The target is an ankyrin repeat domain-containing protein from Nocardiaceae, possibly just one domain of it.

Target sequence: MTEPTPSDLTALRARAAGGDQDAIDELVEQGTVDDLRSLAAAGNSDAVDMLVERAGEREDRDELQRLAAGGSQDAADILEELDG

Starting minibinder: SIKSYKRAIKFYKILIKILKYLIKIFRKALKKAKASGNEAEAFIIRRILRLLRIALFRDKRLVKIYKRKKAREEEKEKKKQ

Predicted starting complex, target first:
Amino acid sequence: MTEPTPSDLTALRARAAGGDQDAIDELVEQGTVDDLRSLAAAGNSDAVDMLVERAGEREDRDELQRLAAGGSQDAADILEELDG
Amino acid sequence: SIKSYKRAIKFYKILIKILKYLIKIFRKALKKAKASGNEAEAFIIRRILRLLRIALFRDKRLVKIYKRKKAREEEKEKKKQ
């Protein structure tokens, strides 16, 4: 997996804003944390899942707590698993 | 193709079921390791769970992606008629 260039992300964002679901899927995979948070705020469950996955990989308890408070059962489960 | 997407969806749904089952087993093992104070075992089990969750999240996304691709291909076939 190669890192997208800034112009690649700009094109993806423009297509995603227009409702292109393929662009939205690519943005979830390749976008920044800010892209994911924007998509999650718009109701994209895949973006929420990606945020949870990344937070779990980093063992980022603060982010997992925020995601769990926002309704992610997966984030809550991961928090329980991390508790010693 | 529509057939190819349908097969992929079926395949990944099976993998998701297996991964959910494995996660359940390892969560139980983690609770036992914590209760017994076995820190080395708990550490190993947490790493296994992380890998299983990565695979599970990825397969869930693939199912959604293939379902959308299948629906779009079906729409294209209808418009050609």

Every structure and outcome here is a computer prediction, and none is a lab measurement.

Problem: The starting design is our first reference. On the binder's second helix, L49 rests against target E81, while R53 lies against I78 and forms a salt bridge with E81. Does L49->K + R53->K bind better or worse?

Solution: Much worse, by prediction, and the mutant has no reliable placement. Lysine keeps the charge at 53 but lacks arginine's reach and broad hydrogen-bonding tip. That may matter, though the swap at 49 could also be responsible.

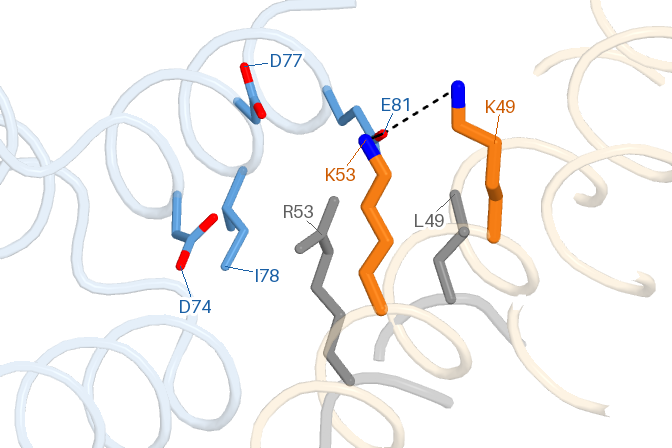
L49->K + R53->K near target D74, D77, I78 and E81, with old side chains gray, new ones orange and target residues blue. These views use one predicted model apiece and draw its polar contacts as dashes; the discussion ignores those that don't recur across predictions.

Problem: Farther along that helix, R61 pairs with target E29 and touches M50, and R72 pairs with D22. What happens to binding with R61->L + R72->Y?

Solution: Predicted binding decreases, and the pose becomes uncertain. Neither new side chain can form a salt bridge, which is probably costly on such an acidic surface.

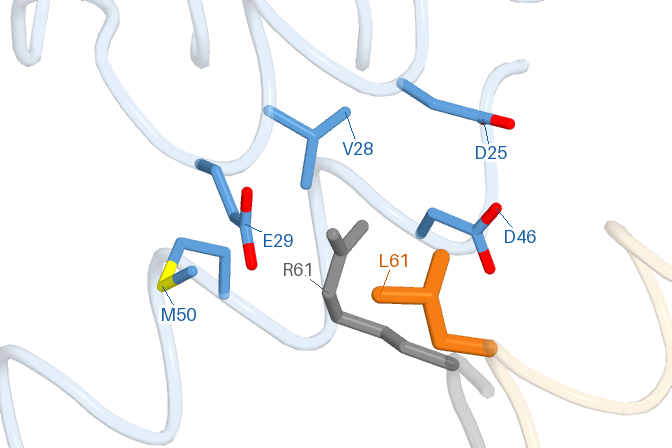
R61->L beside target E29, D46 and M50.

Problem: Binder K64, also on the second helix, hydrogen-bonds to target S45 and lies against D46 in a salt bridge. Does K64->V outperform the reference?

Solution: No, it is predicted to underperform, with no dependable pose. Short, uncharged valine can supply neither polar interaction, the likely reason for the loss.

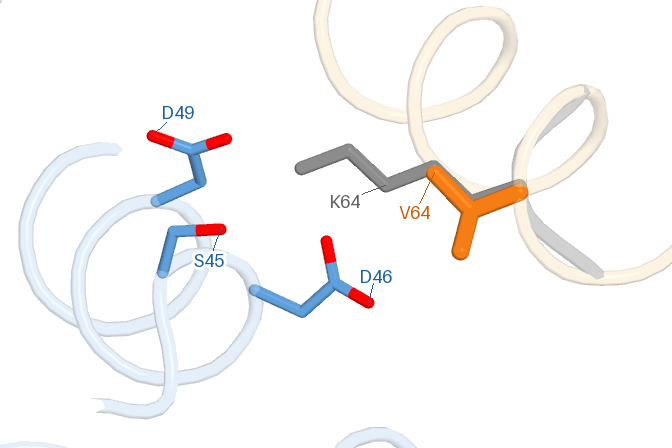
K64->V, overlaid on the reference pose, near target S45, D46 and D49.

Problem: Binder L49 touches target E81, and R68, late in the second helix, meets Q21 and bridges D25 and D46. Is L49->M + R68->E a tighter or a looser binder?

Solution: Far looser, in the prediction, and its position is unresolved. A glutamate facing aspartates should turn attraction into repulsion, although methionine's share of the damage is unknown.

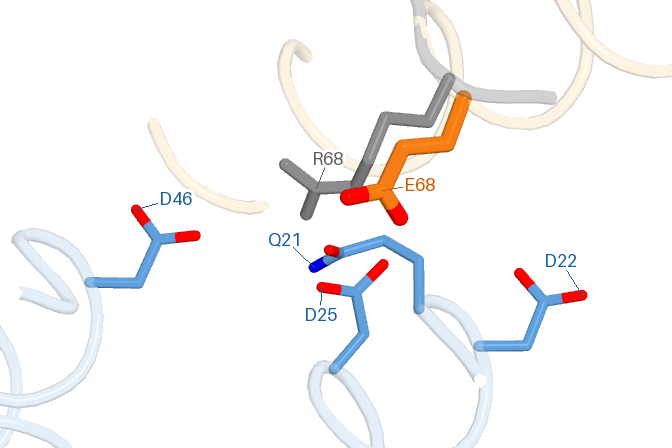
R68->E, overlaid on the reference pose, near target Q21, D22, D25 and D46.

Problem: K60, on the binder's second helix, only grazes target D74. Does K60->V bind better or worse?

Solution: Better; predicted binding improves, and this mutant becomes the reference. Valine merely brushes D46, so the contacts don't explain the gain. Apparently not every positive charge helps, even against an acidic target.

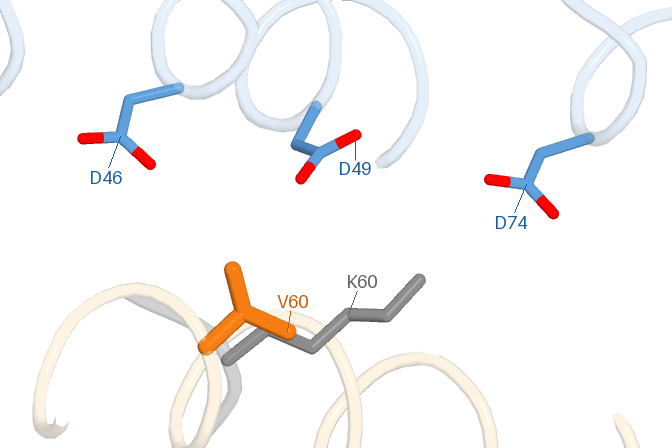
K60->V with target D46, D49 and D74.

Problem: L30, on the binder's first helix, leans on target E81, the same residue that R53 pairs with while touching I78. What does L30->I + R53->F do to binding?

Solution: Computed binding falls sharply, leaving no trustworthy pose. Phenylalanine cannot make the salt bridge, and isoleucine branches closer to the backbone than leucine. Either could spoil the fit around E81.

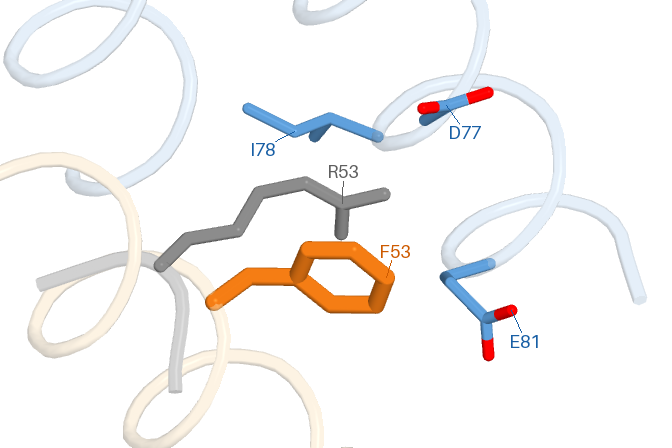
R53->F near target D77, I78 and E81.

Problem: Binder R53 holds target I78 and E81. One turn along, F57 lies across D49, V52, E53 and D74. Is it correct that R53->M + F57->Y beats the reference?

Solution: No, it is predicted to fall far short, and no clear complex emerges. Methionine offers length without charge, while tyrosine adds a hydroxyl that may not fit. Their effects can't be separated.

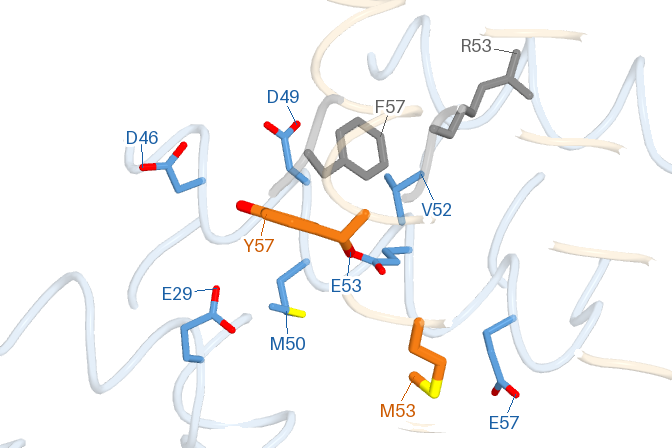
R53->M + F57->Y, with target residues including D49, V52, E53 and E57.

Problem: Binder L30 touches target E81, and R46, on the second helix, hydrogen-bonds to that residue's backbone. Is L30->V + R46->F tighter or looser?

Solution: Much looser, as modelled, with no settled pose. Valine has less reach than leucine and phenylalanine's side chain cannot donate a hydrogen bond, so both swaps plausibly weaken the hold on E81.

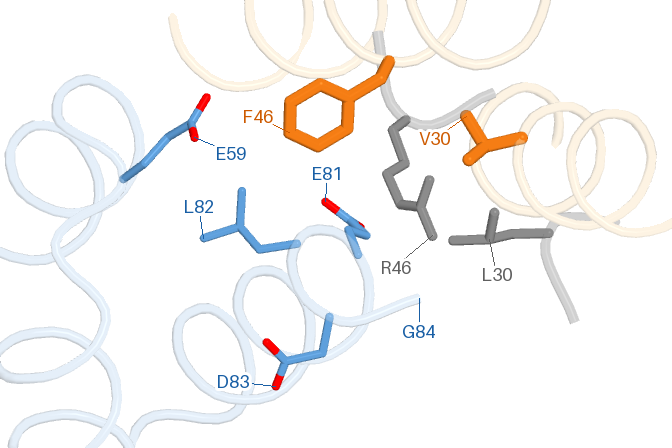
L30->V + R46->F near target E59, E81, L82, D83 and G84.

Problem: Binder L30 sits against target E81, while R68, at the far end of the interface, touches Q21 and pairs with D25. Does L30->K + R68->N bind better or worse?

Solution: Worse; predicted binding drops, and the binder adopts a different pose. K30 now bridges target D49 and D74, while N68 has no lasting partner. The new salt bridges seem not to repay the loss of the original arrangement.

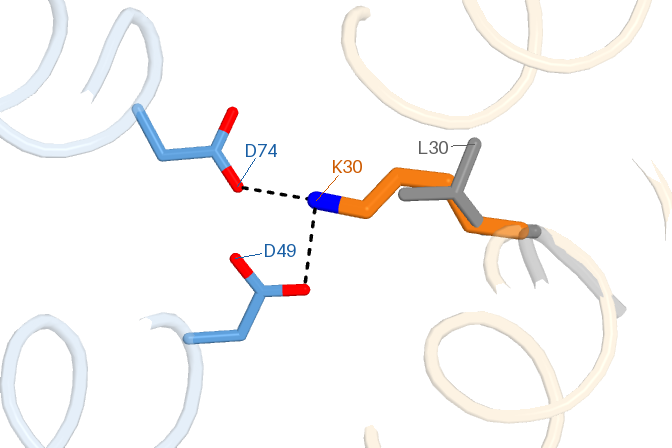
L30->K near target D49 and D74, with the old binder overlaid on the new pose.

Problem: R58, on the binder's second helix, makes no consistent contact with the target. What happens with R58->A?

Solution: Predicted binding decreases steeply, and the pose is no longer reliable. Direct contacts don't account for this. R58 might support the binder's fold or add to its long-range attraction to the target.

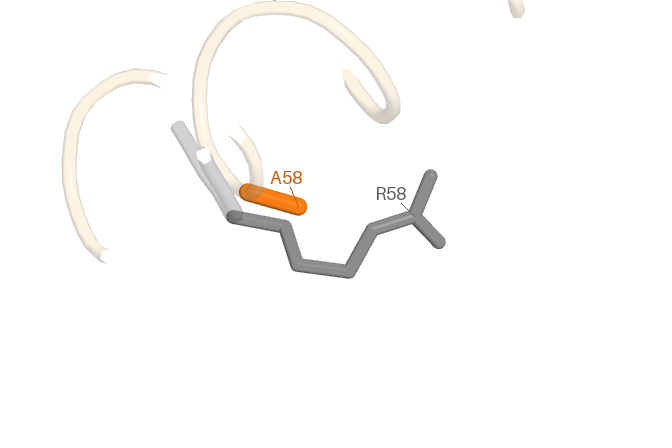
R58->A, with no target residue close enough to draw.

Problem: Binder L30 rests on target E81. Does L30->M, on its own, outperform the reference?

Solution: No, it is predicted to underperform badly. Methionine still touches E81, but binder K34 loses its hydrogen bond to the E80 backbone, and R46 loses its bond to the E81 backbone. Leucine's particular shape may help keep those neighbors in position.

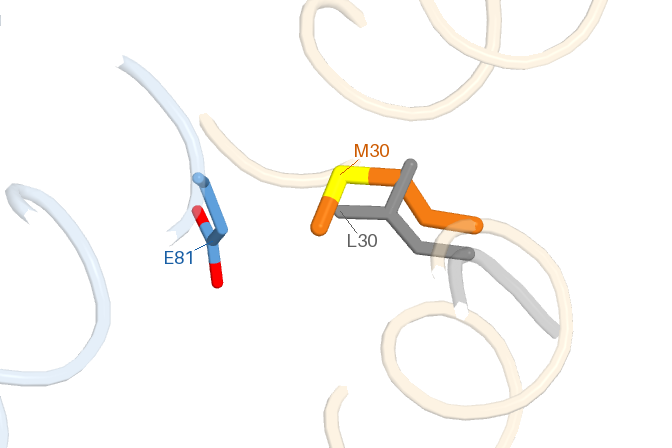
L30->M beside target E81.

Problem: On the binder's second helix, F43 has no regular target partner, and I54 just skims target E53 and E57. Is F43->H + I54->V tighter or looser?

Solution: Far tighter, by prediction, so both swaps join K60->V in the reference. V54 settles against E53, H43 still has no steady contact, and binder K34 gives up its bond to the E81 backbone. The smaller valine may let the helix seat better, but neither swap can be credited alone.

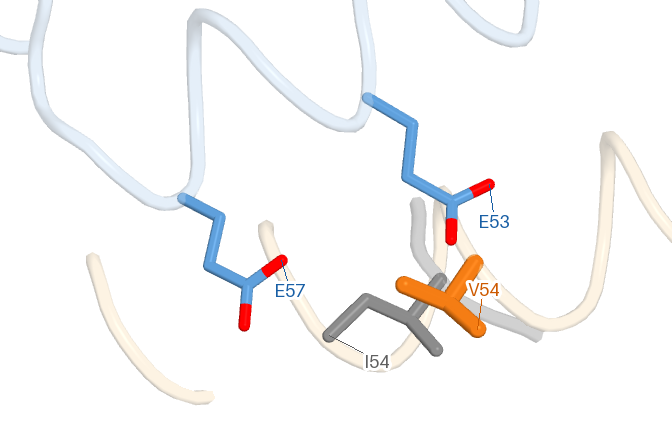
I54->V next to target E53 and E57.

Problem: In the new reference, binder R53 still touches target I78 and pairs with E81. Does R53->L bind better or worse?

Solution: Much worse, the prediction says, and the pose shifts. L53 touches E81 without a salt bridge, and binder R27 loses its bridges to D77 and E80. Binder R47 and R50 gain contacts with E59, and R46 with G84, apparently without compensating. R53 seems to keep the interface aligned.

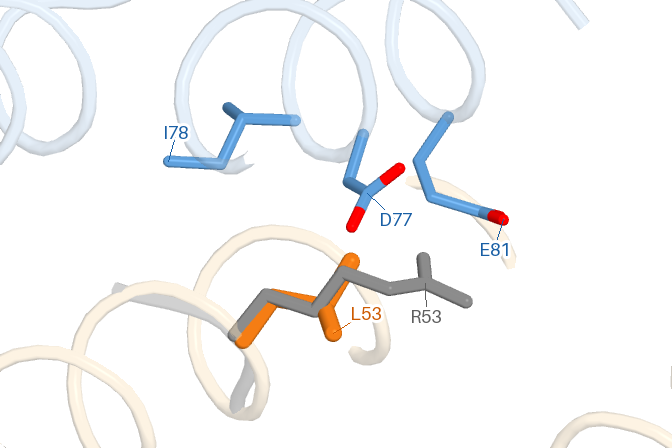
R53->L near target D77, I78 and E81, with the old binder overlaid on the new pose.

Problem: Binder K64 hydrogen-bonds to target S45 and pairs with D46. What does K64->R do to binding?

Solution: Predicted binding stays put, so the reference keeps lysine. Arginine preserves the D46 bridge and adds one to D49, but drops the S45 hydrogen bond. Given valine's earlier loss, a long, positive side chain looks like the requirement here.

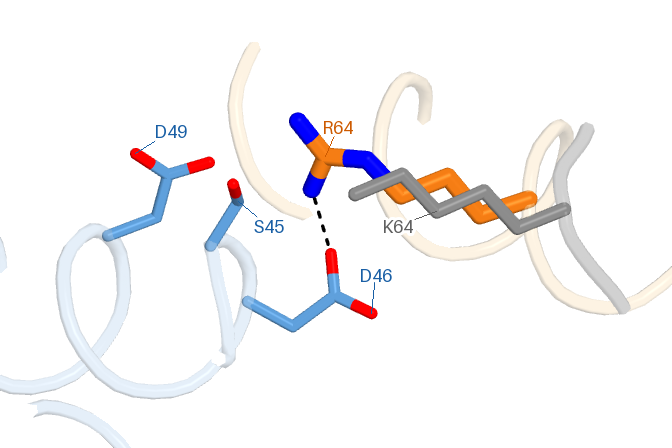
K64->R among target S45, D46 and D49.

Problem: R7, early in the binder's first helix, has no stable target contact, while K64 engages S45 and D46. Does R7->A + K64->R outperform the reference?

Solution: No, predicted performance is on par, and neither swap is kept. R64 touches S45 and bridges D46 and D49, while A7 remains unengaged. Since K64->R alone was neutral, R7 appears dispensable.

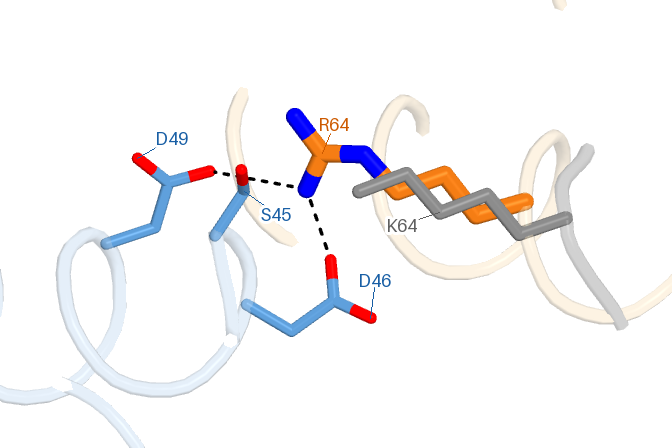
K64->R with target S45, D46 and D49, in the mutant that also carries R7->A.

Problem: Binder F57 covers target D49, V52, E53 and D74, whereas A71, late in the same helix, has no steady partner. Is F57->V + A71->G tighter or looser?

Solution: Far looser, as computed. V57 keeps D49 and E53 but no longer reaches V52 or D74, and G71 gains nothing. Losing the ring's broad surface is a likely cause, though glycine may also destabilize the helix.

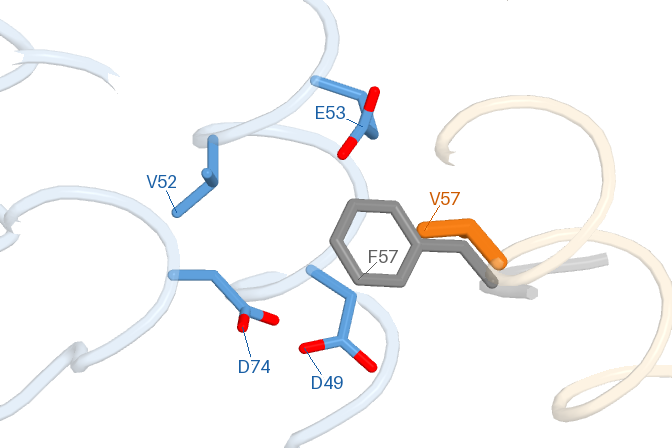
F57->V facing target D49, V52, E53 and D74, in the mutant that also carries A71->G.

Problem: Now take F57->V alone, at that same patch of target D49, V52, E53 and D74. Is binding better or worse than the reference?

Solution: Much worse, by prediction, this time without a credible pose. The swap at 57 is therefore enough for a large loss, probably because valine is too small to cover the patch.

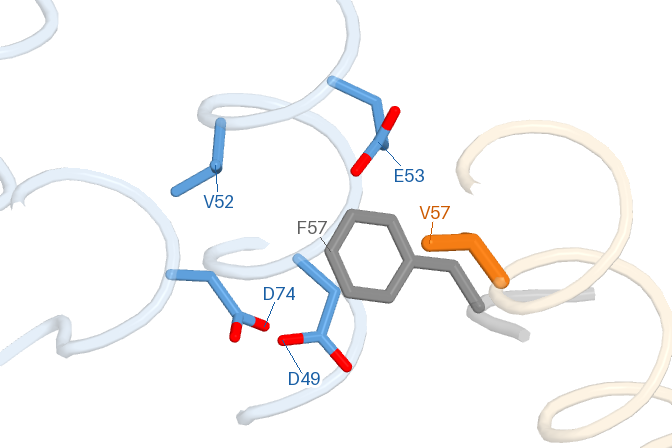
F57->V near target D49, V52, E53 and D74.

Problem: Binder R58 has no persistent target contact, and K64 meets S45 and D46. What happens with R58->A + K64->R?

Solution: Predicted binding decreases. R64 again touches S45 and bridges D46 and D49, and A58 finds no partner. With K64->R neutral alone, the loss points to R58->A, for reasons the contacts don't reveal.

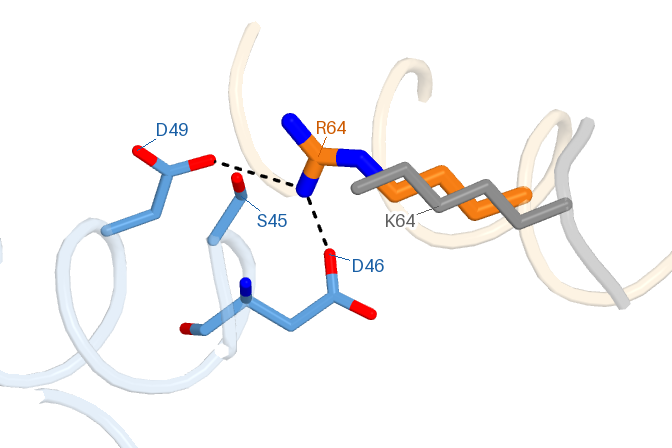
K64->R near target S45, D46 and D49, in the mutant that also carries R58->A.

Problem: Binder R53 engages target I78 and E81, while R58 has no regular partner. Does R53->L + R58->A outperform the reference?

Solution: No, it is predicted to underperform by a wide margin, with no convincing pose. Each swap was harmful alone, so both probably contribute.

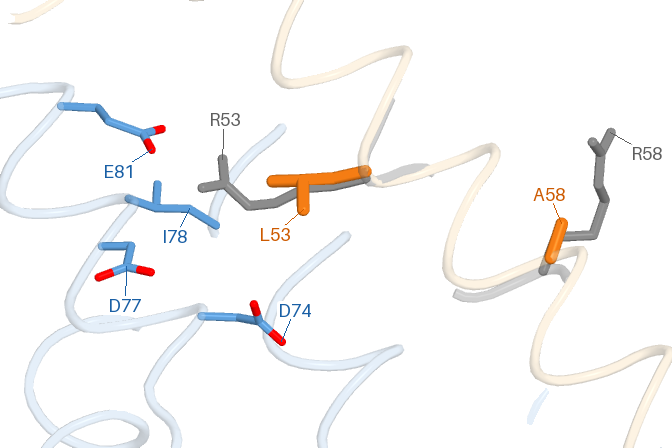
R53->L + R58->A, overlaid on the reference pose, near target D74, D77, I78 and E81.

The best design overall carries F43->H + I54->V + K60->V. It is predicted to bind far better than the start, with a confidently modelled interface.

Final sequence: SIKSYKRAIKFYKILIKILKYLIKIFRKALKKAKASGNEAEAHIIRRILRLLRVALFRDVRLVKIYKRKKAREEEKEKKKQ

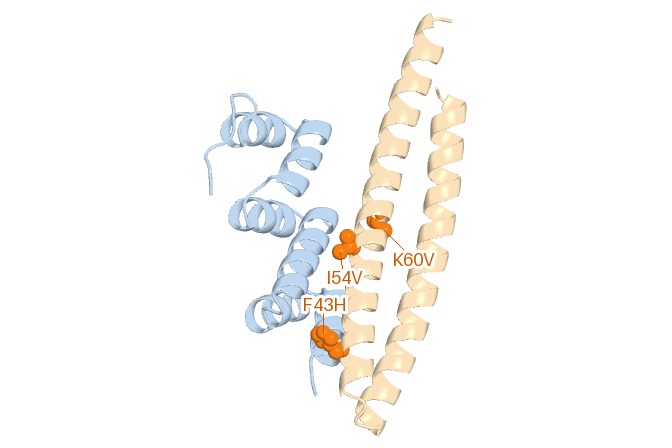
The final complex, with the target pale blue, the binder pale orange and side chains that differ from the start as orange spheres.

The predictions favor a helical binder that lays long, positive side chains along this target's acidic helices. At one end, binder R27, K31 and R53 pair with the cluster of target D77, E80 and E81, while K34 and R46 hydrogen-bond to nearby backbone and R50 reaches E59. At the other, R61 pairs with E29, lysine or arginine at 64 with D46, and R68 and R72 with the patch at D22 and D25. Support is firmest for binder positions 53 and 64, which were changed singly.

Shape matters too. The predictions favor phenylalanine at binder position 57, over target V52 and its neighbors, and leucine at 30, against E81. L49 also touches E81 and is best retained, though it was only changed in pairs. Valine suits 60, and valine at 54 does well together with histidine at 43.

They disfavor removing the charge at binder 53 or 64, shrinking F57, replacing L30 even with methionine and, probably, placing an acid at 68. They also favor keeping R58, a reminder that a residue with no steady target contact can still matter.